# Substitutions in a minibinder against an XRE family transcriptional regulator

The target is an XRE family transcriptional regulator from Bacillales, possibly a single domain of it.

Target sequence: MEKDEMLISDNFGKMLKSLRKKKGLSLEQVASRANLSASYLHRLEKGTRKSPGFTKIIKLAEALKVEPSVLVGVELNSSKSALSISELFFNHTVEHNEEVLDGSTKALLVELIETVLLLKFERDSLDSDLQQLFEIVIDLKKEEQK

Starting binder sequence: GRRRGRRRSRREKRRRLRRIIRQLKRDAVRYKRENPDVPDEIVEEAAAALIAILAFLFLFDDD

Here is the predicted structure of the unmutated complex.
């Protein structure tokens, strides 16, 4: 096995693979769209190849149908990018008690978290705030019984 | 002073939490009455879960 130092960030390669799989695309499909070899793209995803130049980043963004700024920020070994709560749940496989959460459960969890963070629980809105949260949690408990 | 204000603030937070718990128990009773097709234990588990979430949030609300 060749002794290569990891010269590029695994985050860029992992993001490429995640976006590709989320779009349902094979390595060959993305590589063909971006005018790159499948072998080159595979090495980018594995983190065994240096980050691509700007032109290749633009072609990869077009192939994946994402804004180039998504790839440019990560390509520069940028720090962890911020995710919305919805992106955190829906762009990842999430497990609870060794079960993968389905889309319905993810949607309710996102709604719960965002609602708790939005509501102020002030004296004049407390009853309606609690009723709103209560109905979300009831729906979550119904999903658990499926 | 400030020391008295902090002690009164903690008492107000505990009274607010007790009010929330009572309100959620009333909401649970009402929901069960209005939705007899939903098992009572689902409603009671939802109320308990929400009480726990809010108690955690309010106990860590630091002035």
């Amino acid at each position: 096995m060749e002794k290569d130092e990891m010269l590029i960030s695994d985050n860029f390669g992992k993001m490429l693979k995640s976006l590709r799989k989320k779009k349902g695309l094979s390595l060959e499909q993305v590589a063909s769209r971006a005018n790159l070899s499948a072998s080159y793209l595979h090495r980018l995803e594995k983190g065994t190849r240096k980050s691509p130049g700007f032109t290749k980043i633009i072609k990869l963004a077009e192939a994946l149908k994402v804004e180039p700024s998504v790839l440019v920020g990560v390509e520069l070994n940028s720090s962890k990018s911020a995710l919305s709560i919805s992106e955190l749940f829906f762009n990842h496989t999430v497990e609870h008690n060794e079960e993968v959460l389905d889309g319905s459960t993810k949607a309710l969890l996102v709604e719960l978290i965002e609602t708790v963070l939005l509501l102020k629980f002030e004296r004049d809105s407390l009853d309606s705030d609690l009723q709103q949260l209560f109905e979300i949690v009831i729906d979550l408990k119904k999903e658990e019984q499926k | 002073g400030r020391r008295r204000g902090r002690r009164r603030s903690r008492r107000e937070k505990r009274r607010r939490l007790r009010r929330i718990i009572r309100q959620l128990k009333r909401d649970a009773v009402r929901y069960k009455r209005e939705n007899p097709d939903v098992p009572d234990e689902i409603v009671e588990e939802a109320a308990a879960a929400l009480i726990a979430i809010l108690a955690f949030l309010f106990l860590f609300d630091d002035d």

All structures, and whether each change strengthened, weakened or preserved binding, were computed rather than measured.

## Candidate 1

Within the binder, Arg16Glu, Gln23Ile and Asp27Tyr together left predicted affinity about the same. In the first helix, Ile23 added contact with target Leu126, and Tyr27 reached target Gln131 as well as Phe134. However, Glu16 lacked the arginine's hydrogen bonds to the target backbone at Lys120 and Phe121, so gains and losses may have cancelled. The starting design remained the parent sequence.

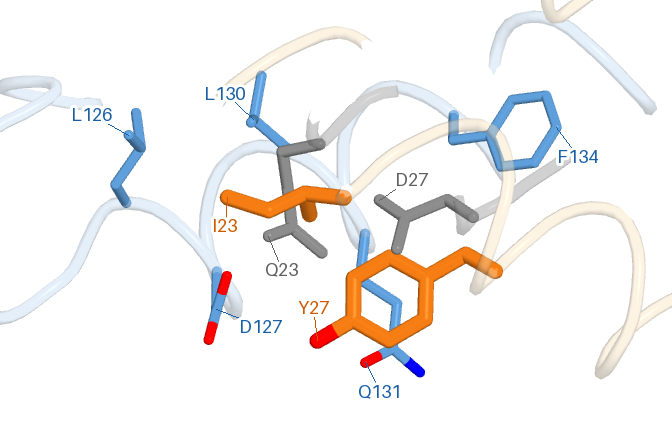
Asp27Tyr and Gln23Ile near target Leu126, Leu130, Gln131 and Phe134, with old side chains gray, new ones orange and target residues blue. Dashes in these pictures mark polar contacts in a single prediction; the text goes by what most predictions agree on, which may be fewer bonds.

## Candidate 2

Once Asp27Val and Asp63Gln were made, the binder was predicted to grip far more tightly, and this became the parent sequence. Val27 lay against target Phe134 and Gln131, while binder Arg30 gained a salt bridge to target Asp127. Position 63, in the tail, made no lasting contact either way. Replacing a charge beside an aromatic ring with a compact hydrophobic group was the likelier cause, though neither substitution was tested alone.

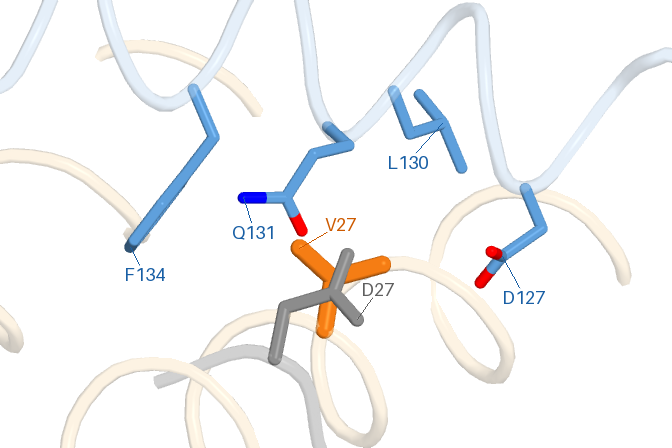
Asp27Val with target Asp127, Leu130, Gln131 and Phe134.

## Candidate 3

With Ile20Ala, Glu45Asp and Ala47Leu, predicted binding improved, and all three entered the parent sequence. Ala20 only grazed target Leu126 and Leu130, where isoleucine had rested, and binder Arg16 lost its backbone hydrogen bonds. Yet binder Leu54 now met target Leu130, and Leu57 met target Val116, suggesting that a smaller residue 20 let the second helix settle closer. Asp45 stayed against target Lys141 without glutamate's unfavorable proximity to target Glu144, while Leu47 only brushed target Phe134.

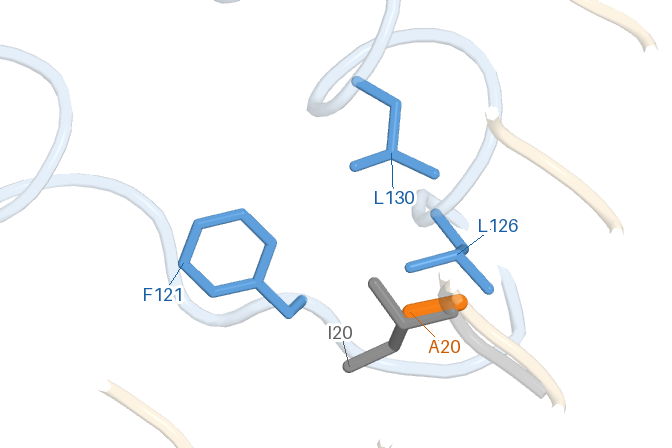
Ile20Ala with target Phe121, Leu126 and Leu130.

## Candidate 4

The predicted affinity of the Arg16Leu, Leu50Met and Phe58Thr variant came out far behind that of the parent sequence. Met50 kept leucine's contacts with target Leu133 and Phe134 and added Val137, and position 16 remained marginal. Thr58, however, lost the phenylalanine's contact with target Phe121. Losing that aromatic pairing, or putting a flexible chain into the hydrophobic center, could explain the drop.

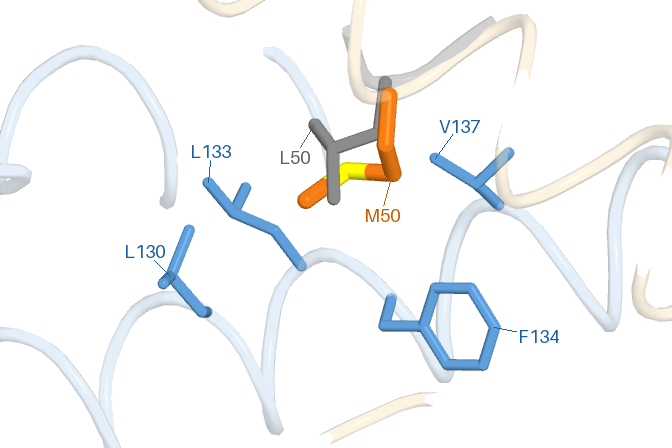
Leu50Met with target Leu130, Leu133, Phe134 and Val137.

## Candidate 5

Introducing Arg19His and Leu50Arg greatly decreased predicted affinity. The complex could not be modelled reliably, so the new contacts were unknown. Arg19 had rested on target Leu126, and Leu50 against target Leu133 and Phe134. Burying a charge in the latter, oily site was the more plausible problem.

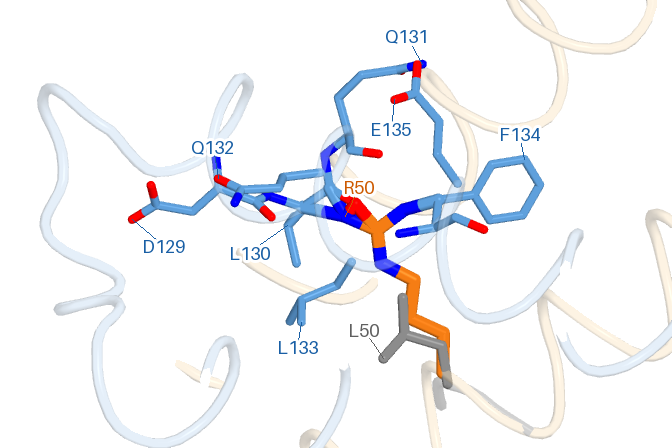
Leu50Arg with target Leu130, Leu133 and Phe134.

## Candidate 6

The Tyr31Asn and Leu50Phe variant was predicted to bind far worse than the parent sequence. Phe50 added contact with target Leu130, but the shorter Asn31 no longer reached target Ile138, and neither did binder Ile42 or Val43. The bulky ring at 50 may have displaced the helix while the loss of tyrosine uncovered a hydrophobic patch.

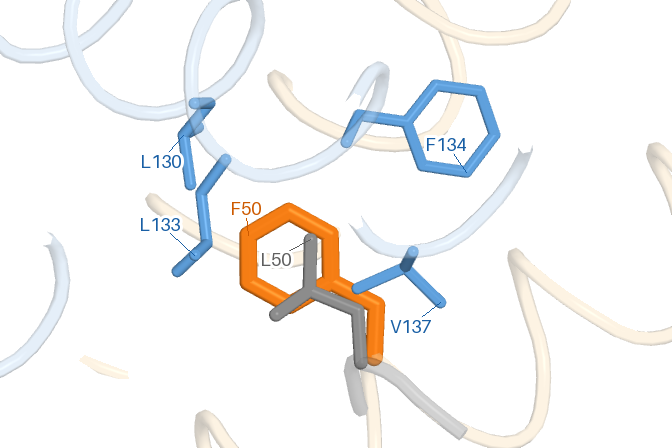
Leu50Phe with target Leu130, Leu133, Phe134 and Val137.

## Candidate 7

Arg19Ile, Val38Glu and Ala46Val sharply lowered the binder's computed affinity. Glu38, in the loop between the helices, formed a salt bridge with target Lys142, but Ile19 kept little contact with target Leu126. Val46 met the same target residues as alanine: Phe134, Val137 and Ile138. Its branched side chain may have crowded this site, since neighboring binder Ile42 shifted off target Ile138 and Lys142.

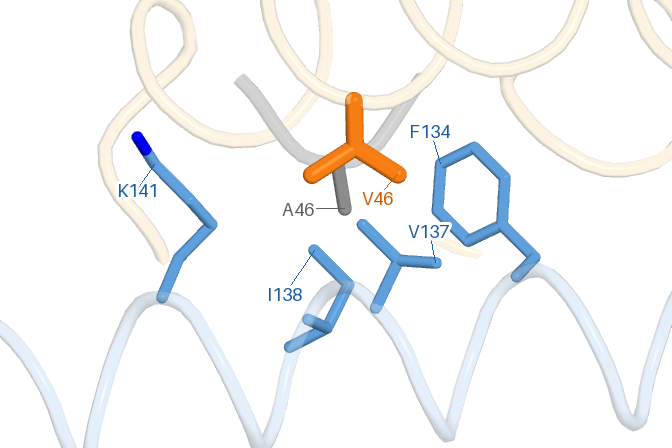
Ala46Val with target Phe134, Val137, Ile138 and Lys141.

## Candidate 8

With Asp45Val, Ala46Ser and Leu57Arg in place, the modelled grip was looser than that of the parent sequence. Ser46 kept alanine's contacts, and Arg57 added hydrogen bonds to the target backbone at Val116 and Leu119. Val45 still touched target Lys141 but offered no opposite charge. That loss, or placing arginine against hydrophobic target Val116 and Phe121, may have outweighed the new bonds.

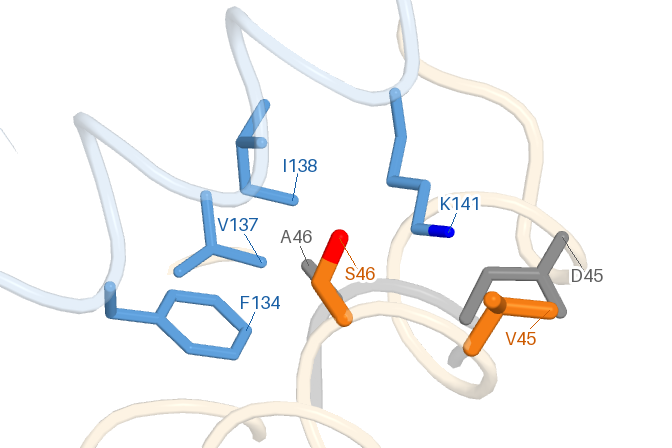
Ala46Ser and Asp45Val with target Phe134, Val137, Ile138 and Lys141.

## Candidate 9

As for Leu24Met, Asp45Asn and Ala46Gln, predicted binding suffered severely, and no trustworthy arrangement of the complex emerged. Leu24 had contacted target Leu130 and Phe134, and Asn45 removed the charge beside target Lys141. Gln46 was a particular suspect, being long and polar where alanine had nestled among target Phe134, Val137 and Ile138.

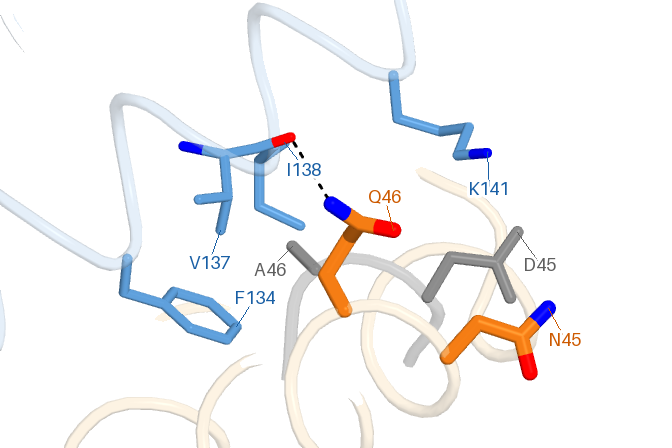
Ala46Gln and Asp45Asn with target Phe134, Val137, Ile138 and Lys141.

## Candidate 10

In predicted affinity, the Ala28Arg and Val43Lys variant came out about even with the parent sequence, which was kept. Arg28 preserved contact with target Phe134, while Lys43 gave up that ring but held target Ile138. These long side chains could probably lay their carbon stems on the target while keeping their charges in water.

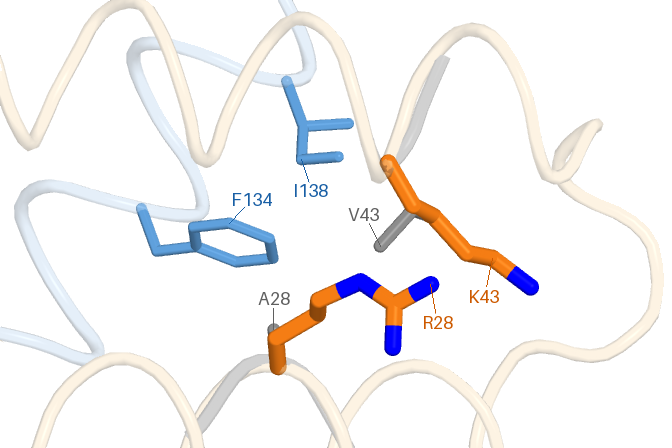
Val43Lys and Ala28Arg with target Phe134 and Ile138.

## Candidate 11

Introducing Arg19Lys, Glu41Gln and Ala46Ser left predicted affinity essentially unchanged, and the parent sequence stood. Lys19 left target Leu126 but remained near the like-charged target Arg123, and Gln41 lost a faint contact with target Gln145. Ser46 again preserved alanine's contacts. Serine thus seemed small enough for this site, pointing toward positions 45 and 57 as the trouble in candidate 8.

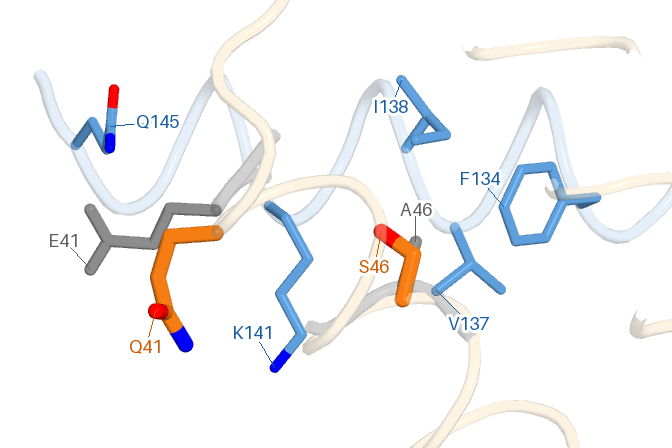
Ala46Ser and Glu41Gln with target Phe134, Val137, Ile138, Lys141 and Gln145.

## Candidate 12

Binding of the Leu47Tyr and Leu50Tyr variant was computed to be far worse. Tyr47, like leucine, merely skimmed target Phe134. Tyr50 hydrogen-bonded to the backbone of target Leu130, but binder Leu24 lost contact with target Phe134. As with phenylalanine, a ring at 50 seemed too bulky despite its added contacts.

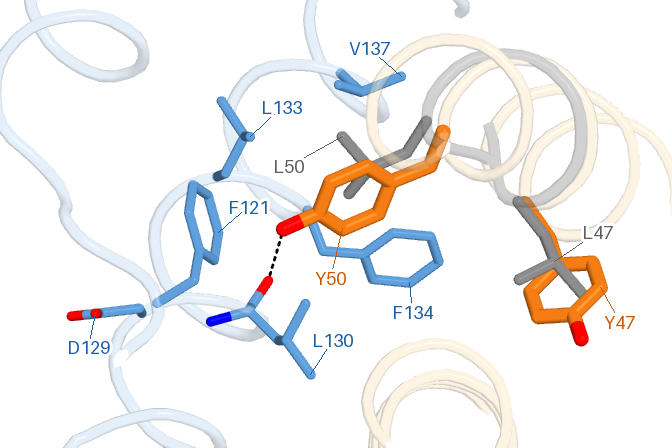
Leu50Tyr and Leu47Tyr with target Phe121, Leu130, Leu133 and Phe134.

## Candidate 13

Within the binder, Arg30Met, Ile42Val and Val43Leu caused a large fall in predicted affinity. Met30 lost arginine's salt bridge to target Asp127 and hydrogen bond to target Gln131. The shorter Val42 withdrew from target Ile138 and Lys142, and Leu43 also left Ile138. Both a polar anchor and hydrophobic cover disappeared, and either could have been responsible.

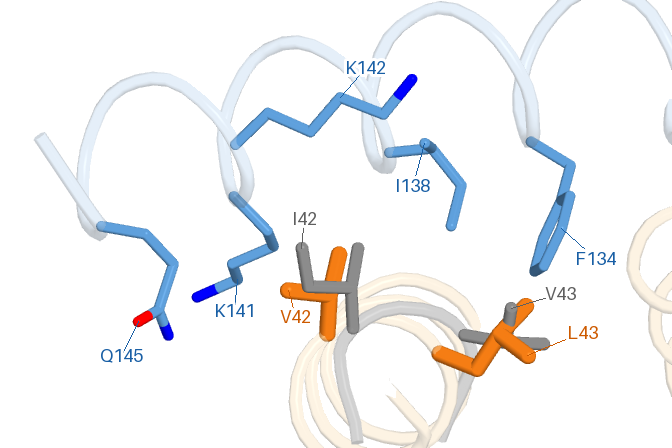
Ile42Val and Val43Leu with target Phe134, Ile138, Lys142 and Gln145.

## Candidate 14

Once Arg4Pro, Leu24Ala and Ala55Arg were made, the binder was expected to hold the target more tightly, and this became the parent sequence. Positions 4 and 55 had no lasting target contact before or after. Ala24 gave up most of leucine's contact with target Leu130 and Phe134, but binder Val27 and Leu50 both gained contact with Leu130. Trimming the side chain may have allowed a closer fit, although the other substitutions could have acted indirectly.

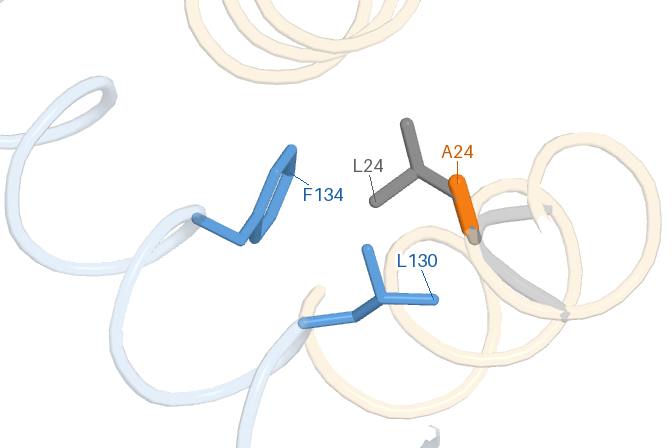
Leu24Ala with target Leu130 and Phe134.

## Candidate 15

With Arg16Leu and Ala20Tyr, predicted binding declined. Leu16 lost arginine's faint contacts. Tyr20 reached much farther than alanine, lying against target Phe121 and Leu126 and hydrogen-bonding to the Phe121 backbone. Meanwhile, binder Arg19, Leu50 and Phe58 lost target Leu126, Leu130 and Phe121, respectively. The ring apparently made its contacts at its neighbors' expense.

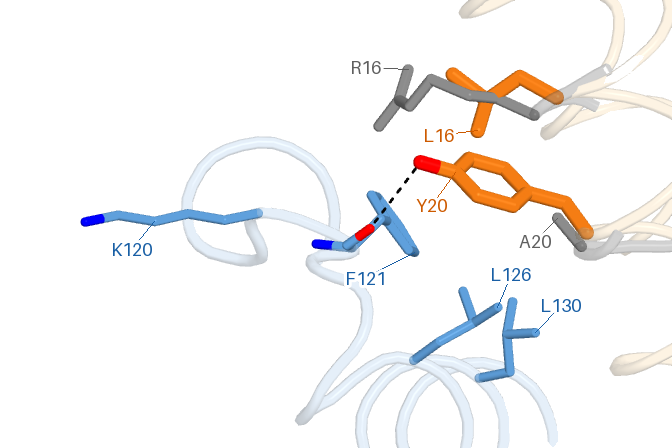
Ala20Tyr and Arg16Leu with target Lys120, Phe121, Leu126 and Leu130.

## Candidate 16

The computed affinity of the Gly1Ser, Arg2Ile and Glu44Pro variant came out level with that of the parent sequence, which was retained. None of these positions steadily touched the target. Proline may have bent the start of the second helix, since binder Val38 and Val43 lost contacts, while Ile42 gained some and Glu41 hydrogen-bonded to target Gln145.

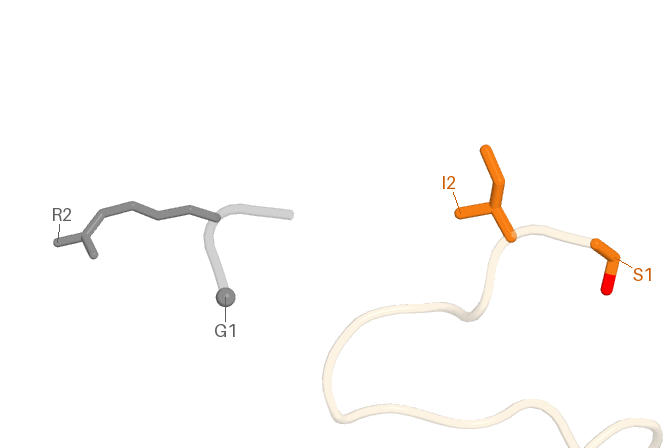
Arg2Ile and Gly1Ser, with the old binder laid onto the new pose and no target residue near enough to draw.

## Candidate 17

Introducing Arg2Ile and Glu34Arg made no appreciable difference to predicted affinity, so neither was kept. Position 2 stayed clear of the target, and Arg34 only brushed target Gln131, which glutamate had not reached. Even a charge reversal seemed to matter little this far out.

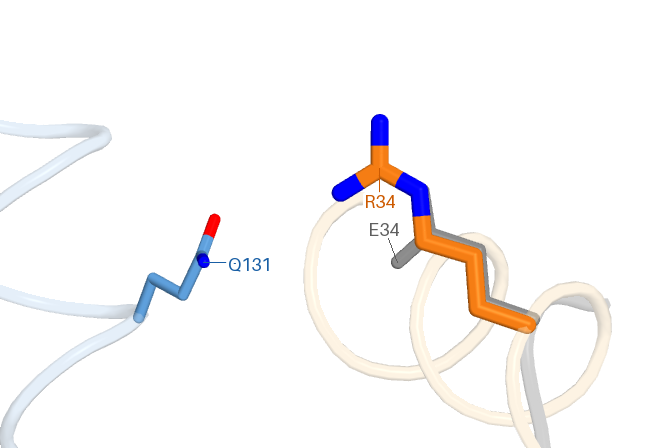
Glu34Arg with target Gln131.

## Candidate 18

The Ala28Met, Tyr31Met and Asp45Gln variant was predicted to bind worse than the parent sequence. Met28 still touched target Phe134, but Met31 traded tyrosine's contact with hydrophobic target Ile138 for one with charged Glu135. Gln45 remained against target Lys141 without a complementary charge. Either of these last two substitutions could account for the decline.

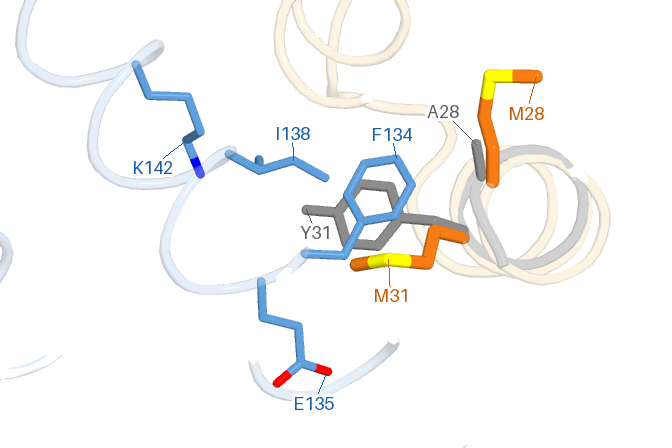
Tyr31Met and Ala28Met with target Phe134, Glu135, Ile138 and Lys142.

## The final design

Candidate 14 was the best overall, with a confidently modelled interface and far better predicted binding than the start. It carried Arg4Pro, Ile20Ala, Leu24Ala, Asp27Val, Glu45Asp, Ala47Leu, Ala55Arg and Asp63Gln.

Final binder sequence: GRRPGRRRSRREKRRRLRRAIRQAKRVAVRYKRENPDVPDEIVEDALAALIAILRFLFLFDDQ

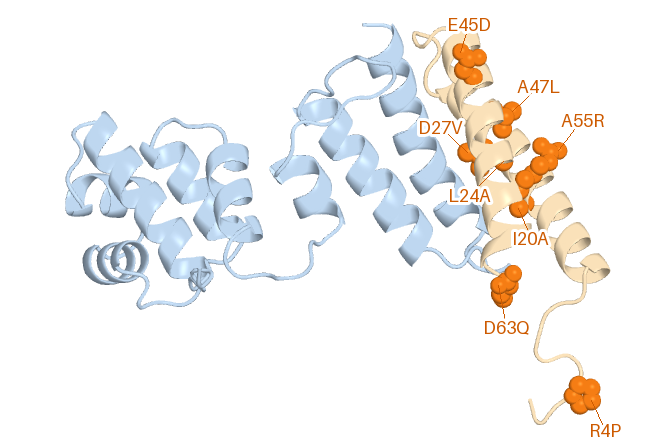
The whole final complex, with the target pale blue, the binder pale orange and side chains that differ from the start as orange spheres.

## What this target wants from a binder

The predictions favored close hydrophobic coverage of target Leu130, Leu133, Phe134, Val137 and Ile138. On the binder, that meant compact valine at 27, leucine at 50, alanine or serine at 46, and tyrosine at 31 to reach target Ile138. Alanines at 20 and 24 appeared to leave room for a snug fit, while Leu54, Leu57 and Phe58 extended the coverage across target Leu130, Val116 and Phe121. At the edges, the predictions favored Arg30 paired with target Asp127, Asp45 beside target Lys141, and Ile42 against target Lys142 and Gln145.

Because substitutions always came in groups, these preferences remained inferences. The patterns to avoid were replacing binder Leu50, enlarging position 46 beyond serine, putting a ring at 20, and removing Tyr31, Arg30 or the negative charge at 45. A new hydrogen bond or salt bridge was not enough to improve predicted binding when the surrounding hydrophobic fit was disturbed.